# Mutating an antibody Fv against a Prevotella DUF3887 protein

The target is a DUF3887 domain-containing protein from unclassified Prevotella, possibly just one domain of it.

Target sequence: MKHSFVILMFLSAAIFTGCGQKHYAKQLISDFLDKNLNDPNIGSMSYGELDSTIYITDSIIQVMHQQADTMKAFRPKIQYNAKDKLAEKLLFMTVKFKQDNEKHTYTFYFDYGLQEILAFKRN

Starting Fv, numbered sequentially along each chain: VH: EVQLVESGGGLVQPGGSLRLSCAASGFSLRKAGIHWVRQAPGKGLEWVAYILVDIDFIYYADSVKGRFTISADTSKNTAYLQMNSLRAEDTAVYYCARSTVQRHRDGSSSEVIDYWGQGTLVTVSS VL: DIQMTQSPSSLSASVGDRVTITCRASQSISSYLAWYQQKPGKAPKLLIYSASTLQSGVPSRFSGSRSGTDFTLTISSLQPEDFATYYCQQSYAFPFTFGQGTKVEIK

Here is the predicted structure of the unmutated complex.
Amino acid sequence: MKHSFVILMFLSAAIFTGCGQKHYAKQLISDFLDKNLNDPNIGSMSYGELDSTIYITDSIIQVMHQQADTMKAFRPKIQYNAKDKLAEKLLFMTVKFKQDNEKHTYTFYFDYGLQEILAFKRN
Amino acid sequence: EVQLVESGGGLVQPGGSLRLSCAASGFSLRKAGIHWVRQAPGKGLEWVAYILVDIDFIYYADSVKGRFTISADTSKNTAYLQMNSLRAEDTAVYYCARSTVQRHRDGSSSEVIDYWGQGTLVTVSS
Amino acid sequence: DIQMTQSPSSLSASVGDRVTITCRASQSISSYLAWYQQKPGKAPKLLIYSASTLQSGVPSRFSGSRSGTDFTLTISSLQPEDFATYYCQQSYAFPFTFGQGTKVEIK
Repeated sequence: MKHSFVILMFLSAAIFTGCGQKHYAKQLISDFLDKNLNDPNIGSMSYGELDSTIYITDSIIQVMHQQADTMKAFRPKIQYNAKDKLAEKLLFMTVKFKQDNEKHTYTFYFDYGLQEILAFKRN
Repeated sequence: EVQLVESGGGLVQPGGSLRLSCAASGFSLRKAGIHWVRQAPGKGLEWVAYILVDIDFIYYADSVKGRFTISADTSKNTAYLQMNSLRAEDTAVYYCARSTVQRHRDGSSSEVIDYWGQGTLVTVSS
Repeated sequence: DIQMTQSPSSLSASVGDRVTITCRASQSISSYLAWYQQKPGKAPKLLIYSASTLQSGVPSRFSGSRSGTDFTLTISSLQPEDFATYYCQQSYAFPFTFGQGTKVEIK
């Protein structure tokens, strides 16, 4: 029935959007790591949940950028997209992987629209 | 009402250790920046350390890196400053302070320290 | 690190005087500057944040302004309770830093 299909489409769109957001966040992280790791050959990755925060400031982002520039696992000139500060709320996701017998755990911060990675930190 | 109460100050010999506490009330420590700021006798204010629990973010002044550790216990709504390898120049009143995030029209944001505790005196002397 | 240079280090003034304290940042800090008042034996008290926004409960005789990297705290008519030490503080970049302070004394 059309009415039931519309209700299912709305519920499916909400569920798909939730699954789509998490999947798209993973894709942004994967693409970022492929561009910015010195050795992009890493094993399977473990992703955390997609969550949000309202407490990231510009001074904190500056520190994350500075600290990322000193991380040996990453290339010296880490590529971020253009800065966008349209929303006060940011999304974030933690990722874990192993490389050279070393555990790597990072938290990535996104704009609320999942257009770009703004910063990341090592846990 | 927002309150911050420091404790744990005292007299300690050089090379010794102290742990300062900052008991917060009237707000959740998880949702605010917590700073330690010190003031040597007759001197100005010196920023020491920062923790923001919500995002697990910590930053130290260079003068204390490797010697001091800031932490928090959210179940007790209390922040701590563990001070090791103390030196005479660490003698000061230590203030605990809260900051909140201010959003600006250009989309940028910054911290504003709006409440301070009474301070606790640390004296490092042989 | 961003240095904050206050001027003067101290001044003497009478009740009713207009008092001006200047703070200069070693680089651009936008408007991310706060002013604090500290009386002997007391914790600092926030007066002004974002360079010019008056904190709630602070008398209107206090005002702040910015010109580039120069910031000014003005007390339009000094009152007996205003004799204190004043500090500026930047929150643009870690580590946050304070000016060295300006002591306002009774003449």

Every structure and binding effect here comes from a model's predictions, and none is measured.

## Trial 1

Three mutations go in together: VH Phe57 to Met, VH Arg103 to Ile and VL Tyr92 to Ser. The result is far less likely to bind, by the model.

In the parent sequence, Phe57 in CDR-H2 rests against the target's helical Ile60 and Val63. Arg103 in CDR-H3 hydrogen bonds to the backbone of target Ile54 and Glu88, and the backbone of Tyr92 in CDR-L3 bonds to target Gln62. The model cannot place the mutant reliably, so there are no new contacts to compare. Losing the ring or arginine's hydrogen bond donors could be costly, but the effects cannot be separated.

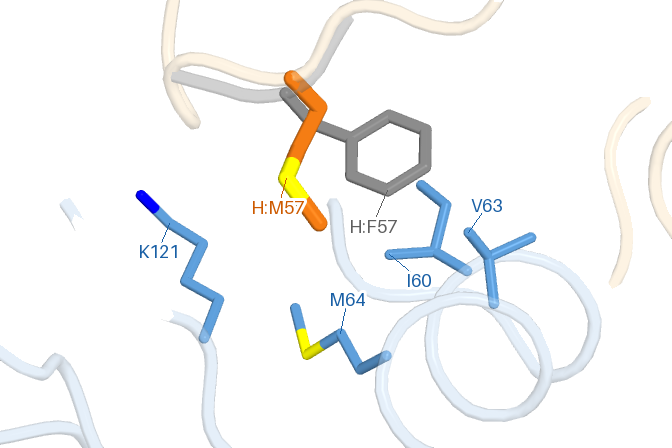
VH Phe57 to Met near target Ile60, Val63, Met64 and Lys121, with the old side chain gray, the new one orange and the target blue. The close-ups each come from a single predicted structure, whose polar contacts are dashed; the text follows the consensus of the predictions, so the two can differ.

## Trial 2

VL Ala93 to Ser is predicted to be harmless, with no real gain. This CDR-L3 alanine only grazes target Ser59 and Gln62, whereas serine hydrogen bonds to Gln62. An exposed hydrogen bond often adds little because water makes a similar one, which may apply here. The parent sequence stays.

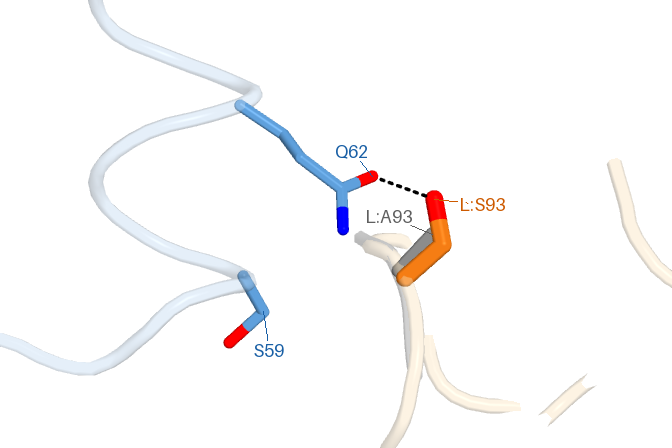
VL Ala93 to Ser beside target Ser59 and Gln62.

## Trial 3

VH Ser28 to Thr, VL Tyr92 to Lys and VL Ala93 to Ser together give a design that is superior by the score. All three enter the parent sequence.

VH position 28, in CDR-H1, makes no lasting contact either way. Lys92 gives up tyrosine's backbone bond to target Gln62 and only brushes Ser59 and Gln62, while Ser93 again bonds to Gln62. Elsewhere, VL Phe96 settles against target Ser59, and VH Asp54 loses its hydrogen bond to target Thr53. Ser93 did little alone, so the gain probably needs at least one of the other mutations.

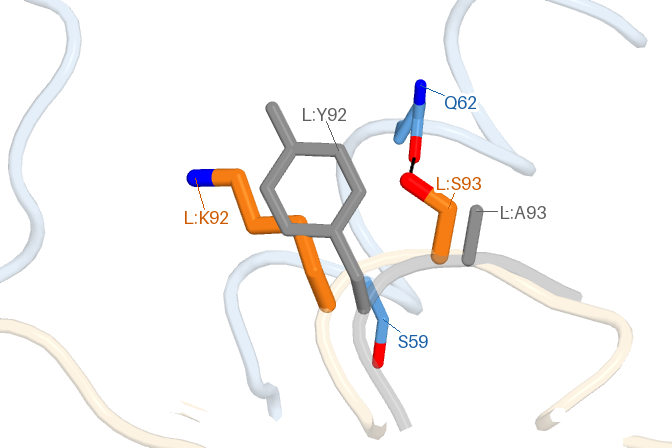
VL Tyr92 to Lys and Ala93 to Ser with target Ser59 and Gln62.

## Trial 4

With VH Asp54 to Ile, the Fv is more likely to bind, by the model, and the mutation is carried forward.

Both side chains at this CDR-H2 position lie against Tyr55 in a target loop. Having lost its bond to target Thr53, the aspartate holds a charge beside an aromatic ring with no evident partner. Isoleucine plausibly offers that ring a better surface and costs less to remove from water.

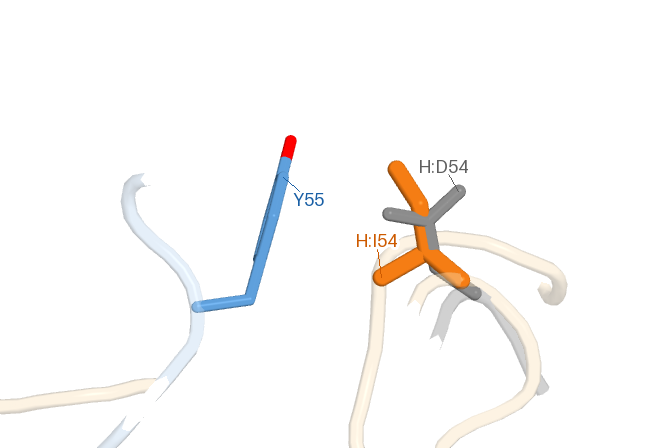
VH Asp54 to Ile next to target Tyr55.

## Trial 5

Pairing VH His104 to Arg with VL Ser91 to Asp leaves the design about level by the score, so neither is kept.

Position 104 in CDR-H3 stays clear of the target, and position 91 in CDR-L3 loses only a faint touch on target Ser59. VH Arg103 gains a hydrogen bond to the backbone of target Ile56, without any apparent net benefit.

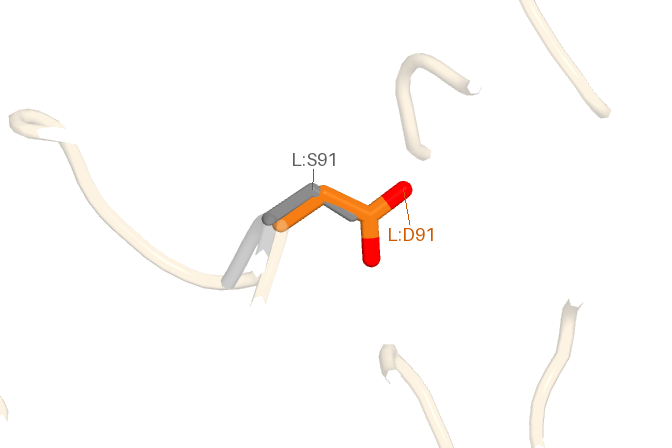
VL Ser91 to Asp, with no target residue close enough to draw.

## Trial 6

The combination of VH Asp106 to Gly, VH Ser108 to Leu and VL Phe94 to Trp is predicted to be harmful and is dropped.

The CDR-H3 mutations are peripheral: Gly106 loses a glancing contact with target Lys85, and Leu108 skims target Asp58 and Leu86. In CDR-L3, Phe94 covers target Ser59, Ile60 and Val63. Tryptophan stays against Ser59 and Val63 and hydrogen bonds to Ser59, but leaves Ile60.

VL Tyr32 gains a bond to target Asp58, while VL Ser93 and Phe96 lose their holds on the helix. The larger ring may fit poorly, though the CDR-H3 mutations could also contribute.

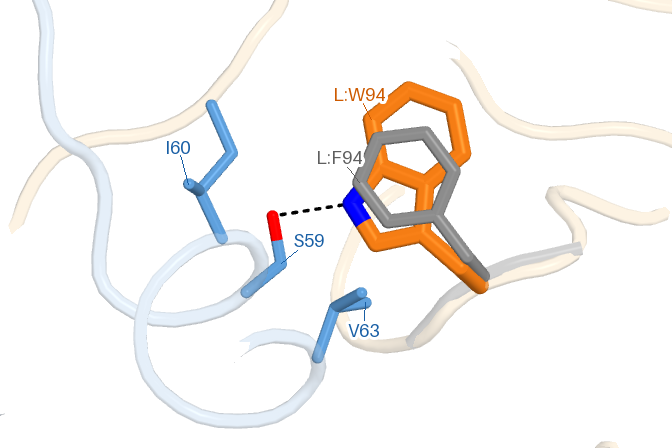
VL Phe94 to Trp with target Ser59, Ile60 and Val63.

## Trial 7

For VH Thr100 to Tyr, the prediction is harmless but no more. Neither side chain at this CDR-H3 position engages the target, so the added ring seems to have nothing to work with. The threonine remains.

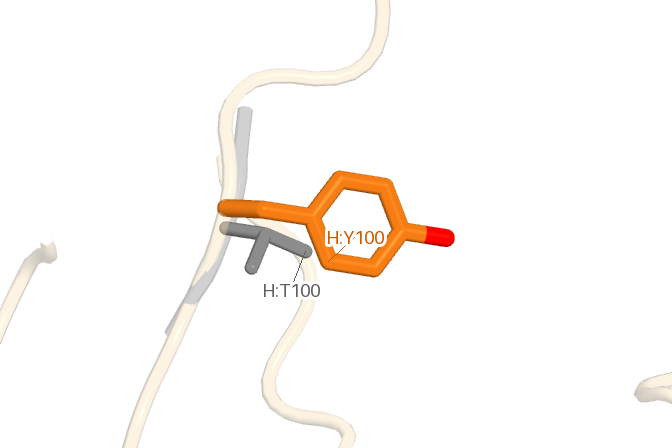
VH Thr100 to Tyr, with no target residue within drawing range.

## Trial 8

VH Asp56 to Gln, VH Phe57 to Met and VL Ser93 to Thr make a design far inferior by the score, and it is discarded.

Met57 still reaches target Ile60 and Val63, and Thr93 still bonds to target Gln62. Gln56, however, loses the CDR-H2 backbone hydrogen bond to Lys121 on a target strand. VH Arg103 also releases the backbone of target Ile54 and VL Phe94 leaves target Ile60, although VL Tyr32 gains a bond to target Asp58.

A side chain can affect a backbone bond by changing the loop's shape, which may happen here. Flexible methionine may also be a poor substitute for a flat ring, and neither explanation is isolated.

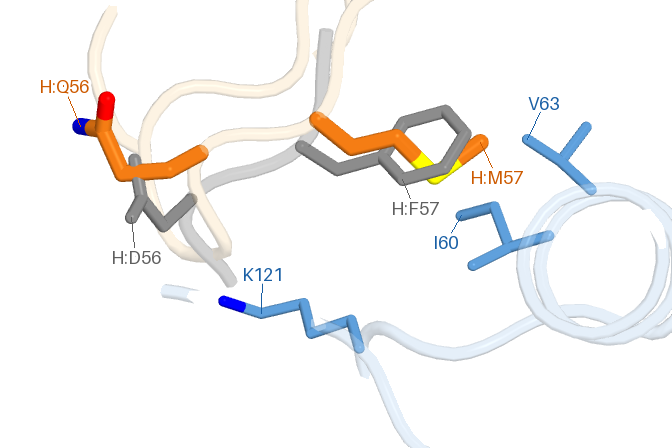
VH Phe57 to Met and Asp56 to Gln near target Ile60, Val63 and Lys121.

## Trial 9

Changing VH Ile55 to Leu makes the Fv less likely to bind, by the model, so isoleucine stays.

This CDR-H2 residue nestles against target Ile56 and Ile60 and bonds through its backbone to target Lys121. Leucine keeps that bond and the Ile56 contact but trades Ile60 for target Tyr55. VH Asp56 loses its bond to Lys121 and VH Arg103 its bond to target Ile54, while VL Tyr32 gains one to target Asp58. Since the two side chains are isomers, shape is the likely issue: isoleucine branches closer to the backbone.

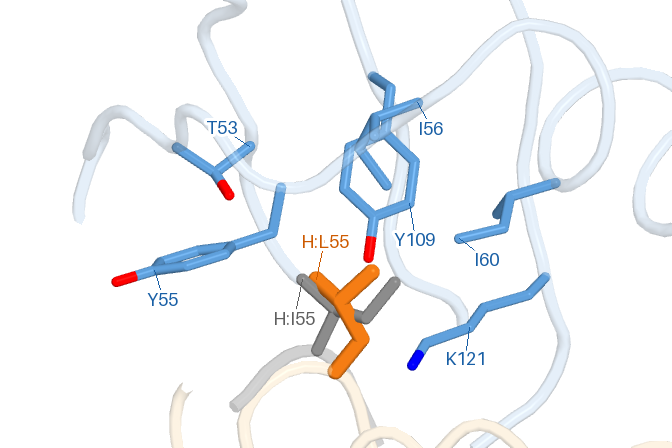
VH Ile55 to Leu among target Thr53, Tyr55, Ile56, Ile60, Tyr109 and Lys121.

## Trial 10

VL Phe94 to Gln is inferior by the score and is not kept. Where the ring spans target Ser59, Ile60 and Val63, glutamine meets only Val63. A flexible, polar side chain probably covers this largely hydrophobic face of the helix poorly.

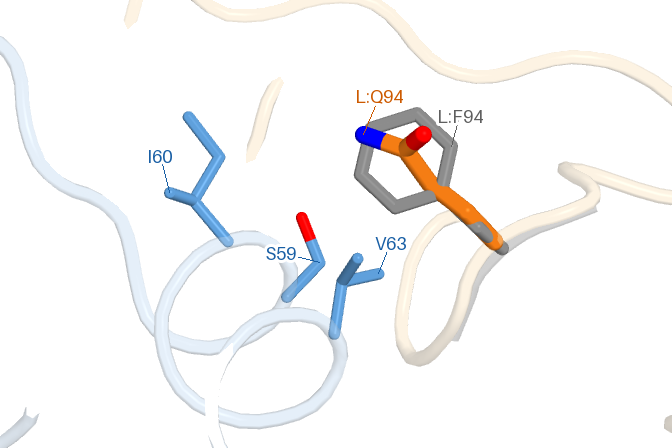
VL Phe94 to Gln facing target Ser59, Ile60 and Val63.

## Trial 11

Introducing VH Ile55 to Tyr, Asp56 to Tyr and Val101 to Phe is predicted to be very harmful. The parent sequence stands.

VH Tyr55 hydrogen bonds to target Thr53 and lies against target Tyr55 and Ile56, but leaves Ile60. Neither VH position 55 nor 56 retains its backbone bond to target Lys121. In CDR-H3, Phe101 adds target Tyr55 to valine's contact with Thr57. VL Lys92 gains a salt bridge to target Asp58, while VL Phe94 slips off Ile60. The added bulk may displace CDR-H2, at a cost the new contacts cannot repay.

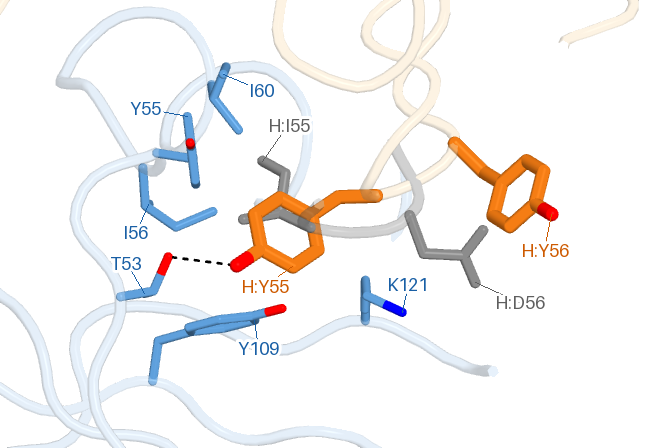
VH Ile55 to Tyr and Asp56 to Tyr near target Tyr55, Ile56, Ile60 and Lys121.

## Trial 12

With VH Phe57 to Asp and VL Ser91 to Lys, binding is much less likely, by the model, and both are rejected.

No dependable complex emerges. In the parent sequence, Phe57 covers target Ile60 and Val63, whereas Ser91 hardly reaches target Ser59. Putting a carboxylate on a hydrophobic patch is the likelier problem, although the lysine is not tested alone.

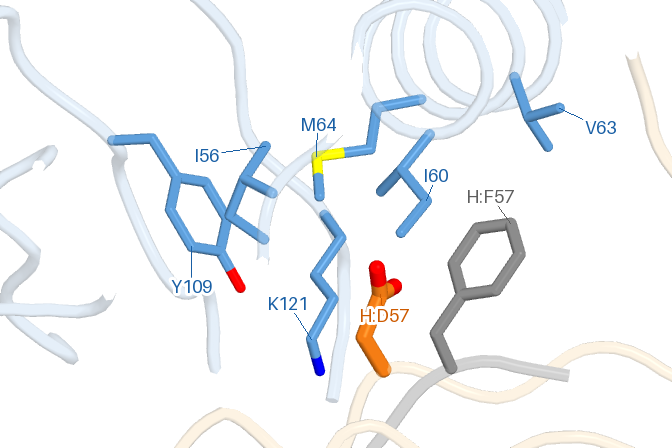
VH Phe57 to Asp near target Ile56, Ile60, Val63, Met64, Tyr109 and Lys121.

## Trial 13

The model predicts VL Phe94 to Ser to be harmful, so phenylalanine stays.

Of the ring's target contacts, serine keeps only Val63, and it adds a backbone bond to Gln66. The Fv appears to slide along the helix, with VH Phe57 reaching target Met64 and Gln67 and the VH Ile58 backbone bonding to Gln67. Meanwhile, VH Arg103 loses target Ile54, VL Ser93 loses Gln62 and VL Phe96 loses Ser59. Like Trp and Gln at this position, Ser misses target Ile60, suggesting that this contact matters.

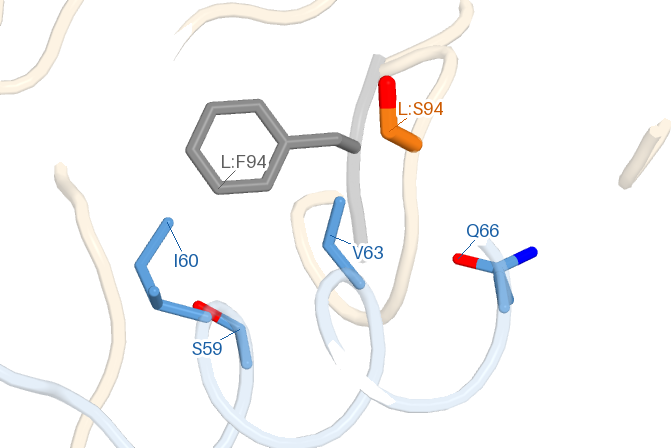
VL Phe94 to Ser with target Ser59, Ile60, Val63 and Gln66.

## Trial 14

On its own, VL Ser91 to Asp leaves the Fv about as likely to bind, by the model. Both residues make only marginal contact with target Ser59, consistent with a tolerant position. The parent sequence is unchanged.

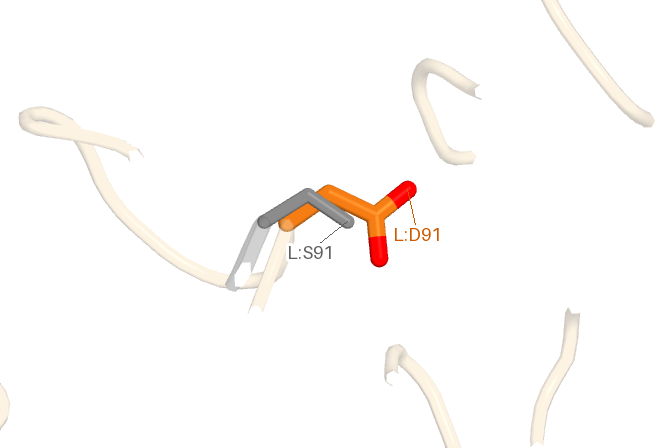
VL Ser91 to Asp, with no target residue near enough to show.

## Trial 15

VL Tyr32 to Asn together with VL Ser91 to Asp is predicted to be helpful, and both join the parent sequence.

Tyr32 in CDR-L1 grazes target Asp58, and neither new side chain holds a steady contact. The gains are indirect: VL Lys92 forms a salt bridge with target Asp58, and VH Arg103 bonds to the backbone of target Ile56.

Asp91 did little alone, which points to Asn32 or the pairing. Removing the ring may give Lys92 room to reach Asp58. The Arg103 bond is a weaker explanation, since it also appears in trial 5 without benefit.

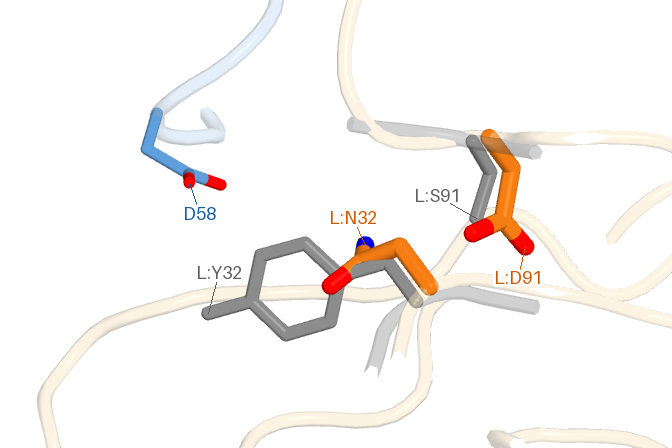
VL Tyr32 to Asn and Ser91 to Asp, shown with target Asp58.

## Trial 16

A CDR-H2 carrying VH Ile54 to Phe, Ile55 to Tyr and Asp56 to Val is far inferior by the score and is not adopted.

Phe54 leaves target Tyr55 and just brushes target Phe92. VH Tyr55 bonds to target Thr53 and Lys121 and contacts Tyr55, Ile56 and Phe92, but again misses Ile60. Val56 loses the backbone bond to Lys121.

VH Leu52 and Val101 pick up target Tyr55, VH Arg103 swaps its bond from target Ile56 to Glu88, and the VL Lys92 salt bridge disappears. The loop seems to suit its original shapes better, though no single mutation can be blamed.

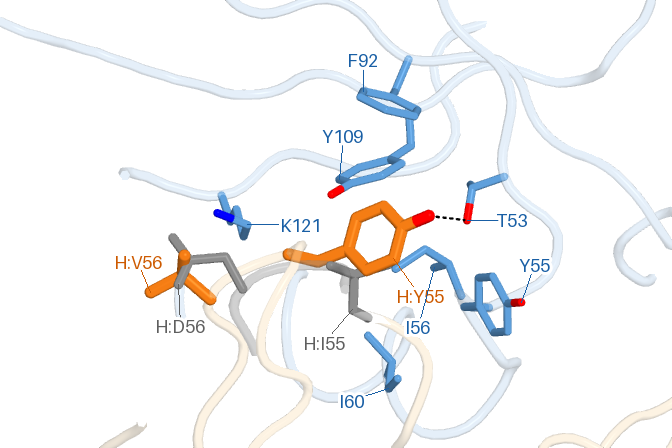
VH Ile55 to Tyr and Asp56 to Val near target Thr53, Tyr55, Ile56, Ile60, Phe92 and Lys121.

## The best design and what the target favors

The best design comes from trial 15. It carries VH Thr28 and Ile54 plus VL Asn32, Asp91, Lys92 and Ser93. By the model, it is far more likely to bind than the starting Fv, and its interface is confidently predicted.

Final sequence: VH: EVQLVESGGGLVQPGGSLRLSCAASGFTLRKAGIHWVRQAPGKGLEWVAYILVIIDFIYYADSVKGRFTISADTSKNTAYLQMNSLRAEDTAVYYCARSTVQRHRDGSSSEVIDYWGQGTLVTVSS VL: DIQMTQSPSSLSASVGDRVTITCRASQSISSNLAWYQQKPGKAPKLLIYSASTLQSGVPSRFSGSRSGTDFTLTISSLQPEDFATYYCQQDKSFPFTFGQGTKVEIK

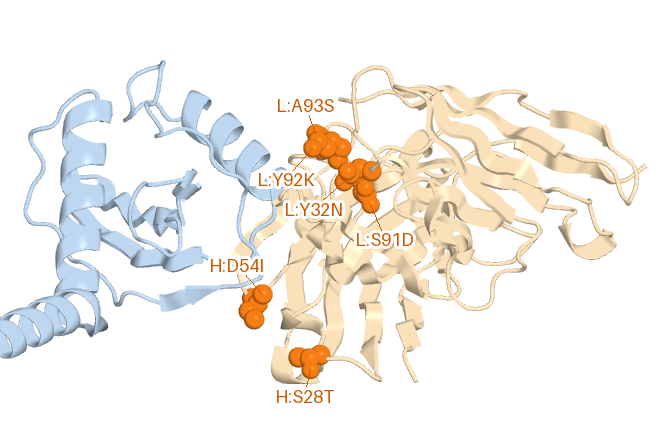
The final complex, with the target pale blue, the Fv pale orange and side chains that differ from the start as orange spheres.

The predictions favor well-fitted hydrophobic cover for target Ile56, Ile60 and Val63, supplied by VH Ile55, Phe57 and Tyr59 and VL Phe94. Single mutations support isoleucine at VH 55, phenylalanine at VL 94 and a nonpolar side chain at VH 54 against target Tyr55. The case for VH Phe57 and Asp56 rests on combined mutations only.

Around that core, the favored design keeps CDR-H2 backbone bonds to target Lys121, VH Arg103 against the backbone of target Ile54 and Ile56, and VH Val101 and Ser109 beside target Thr57. On the light chain, it offers Lys92 to target Asp58 and a small hydroxyl at 93 to target Gln62.

The predictions argue against polar replacements for the core phenylalanines, extra bulk in CDR-H2, and new hydrogen bonds gained at the expense of covering target Ile60.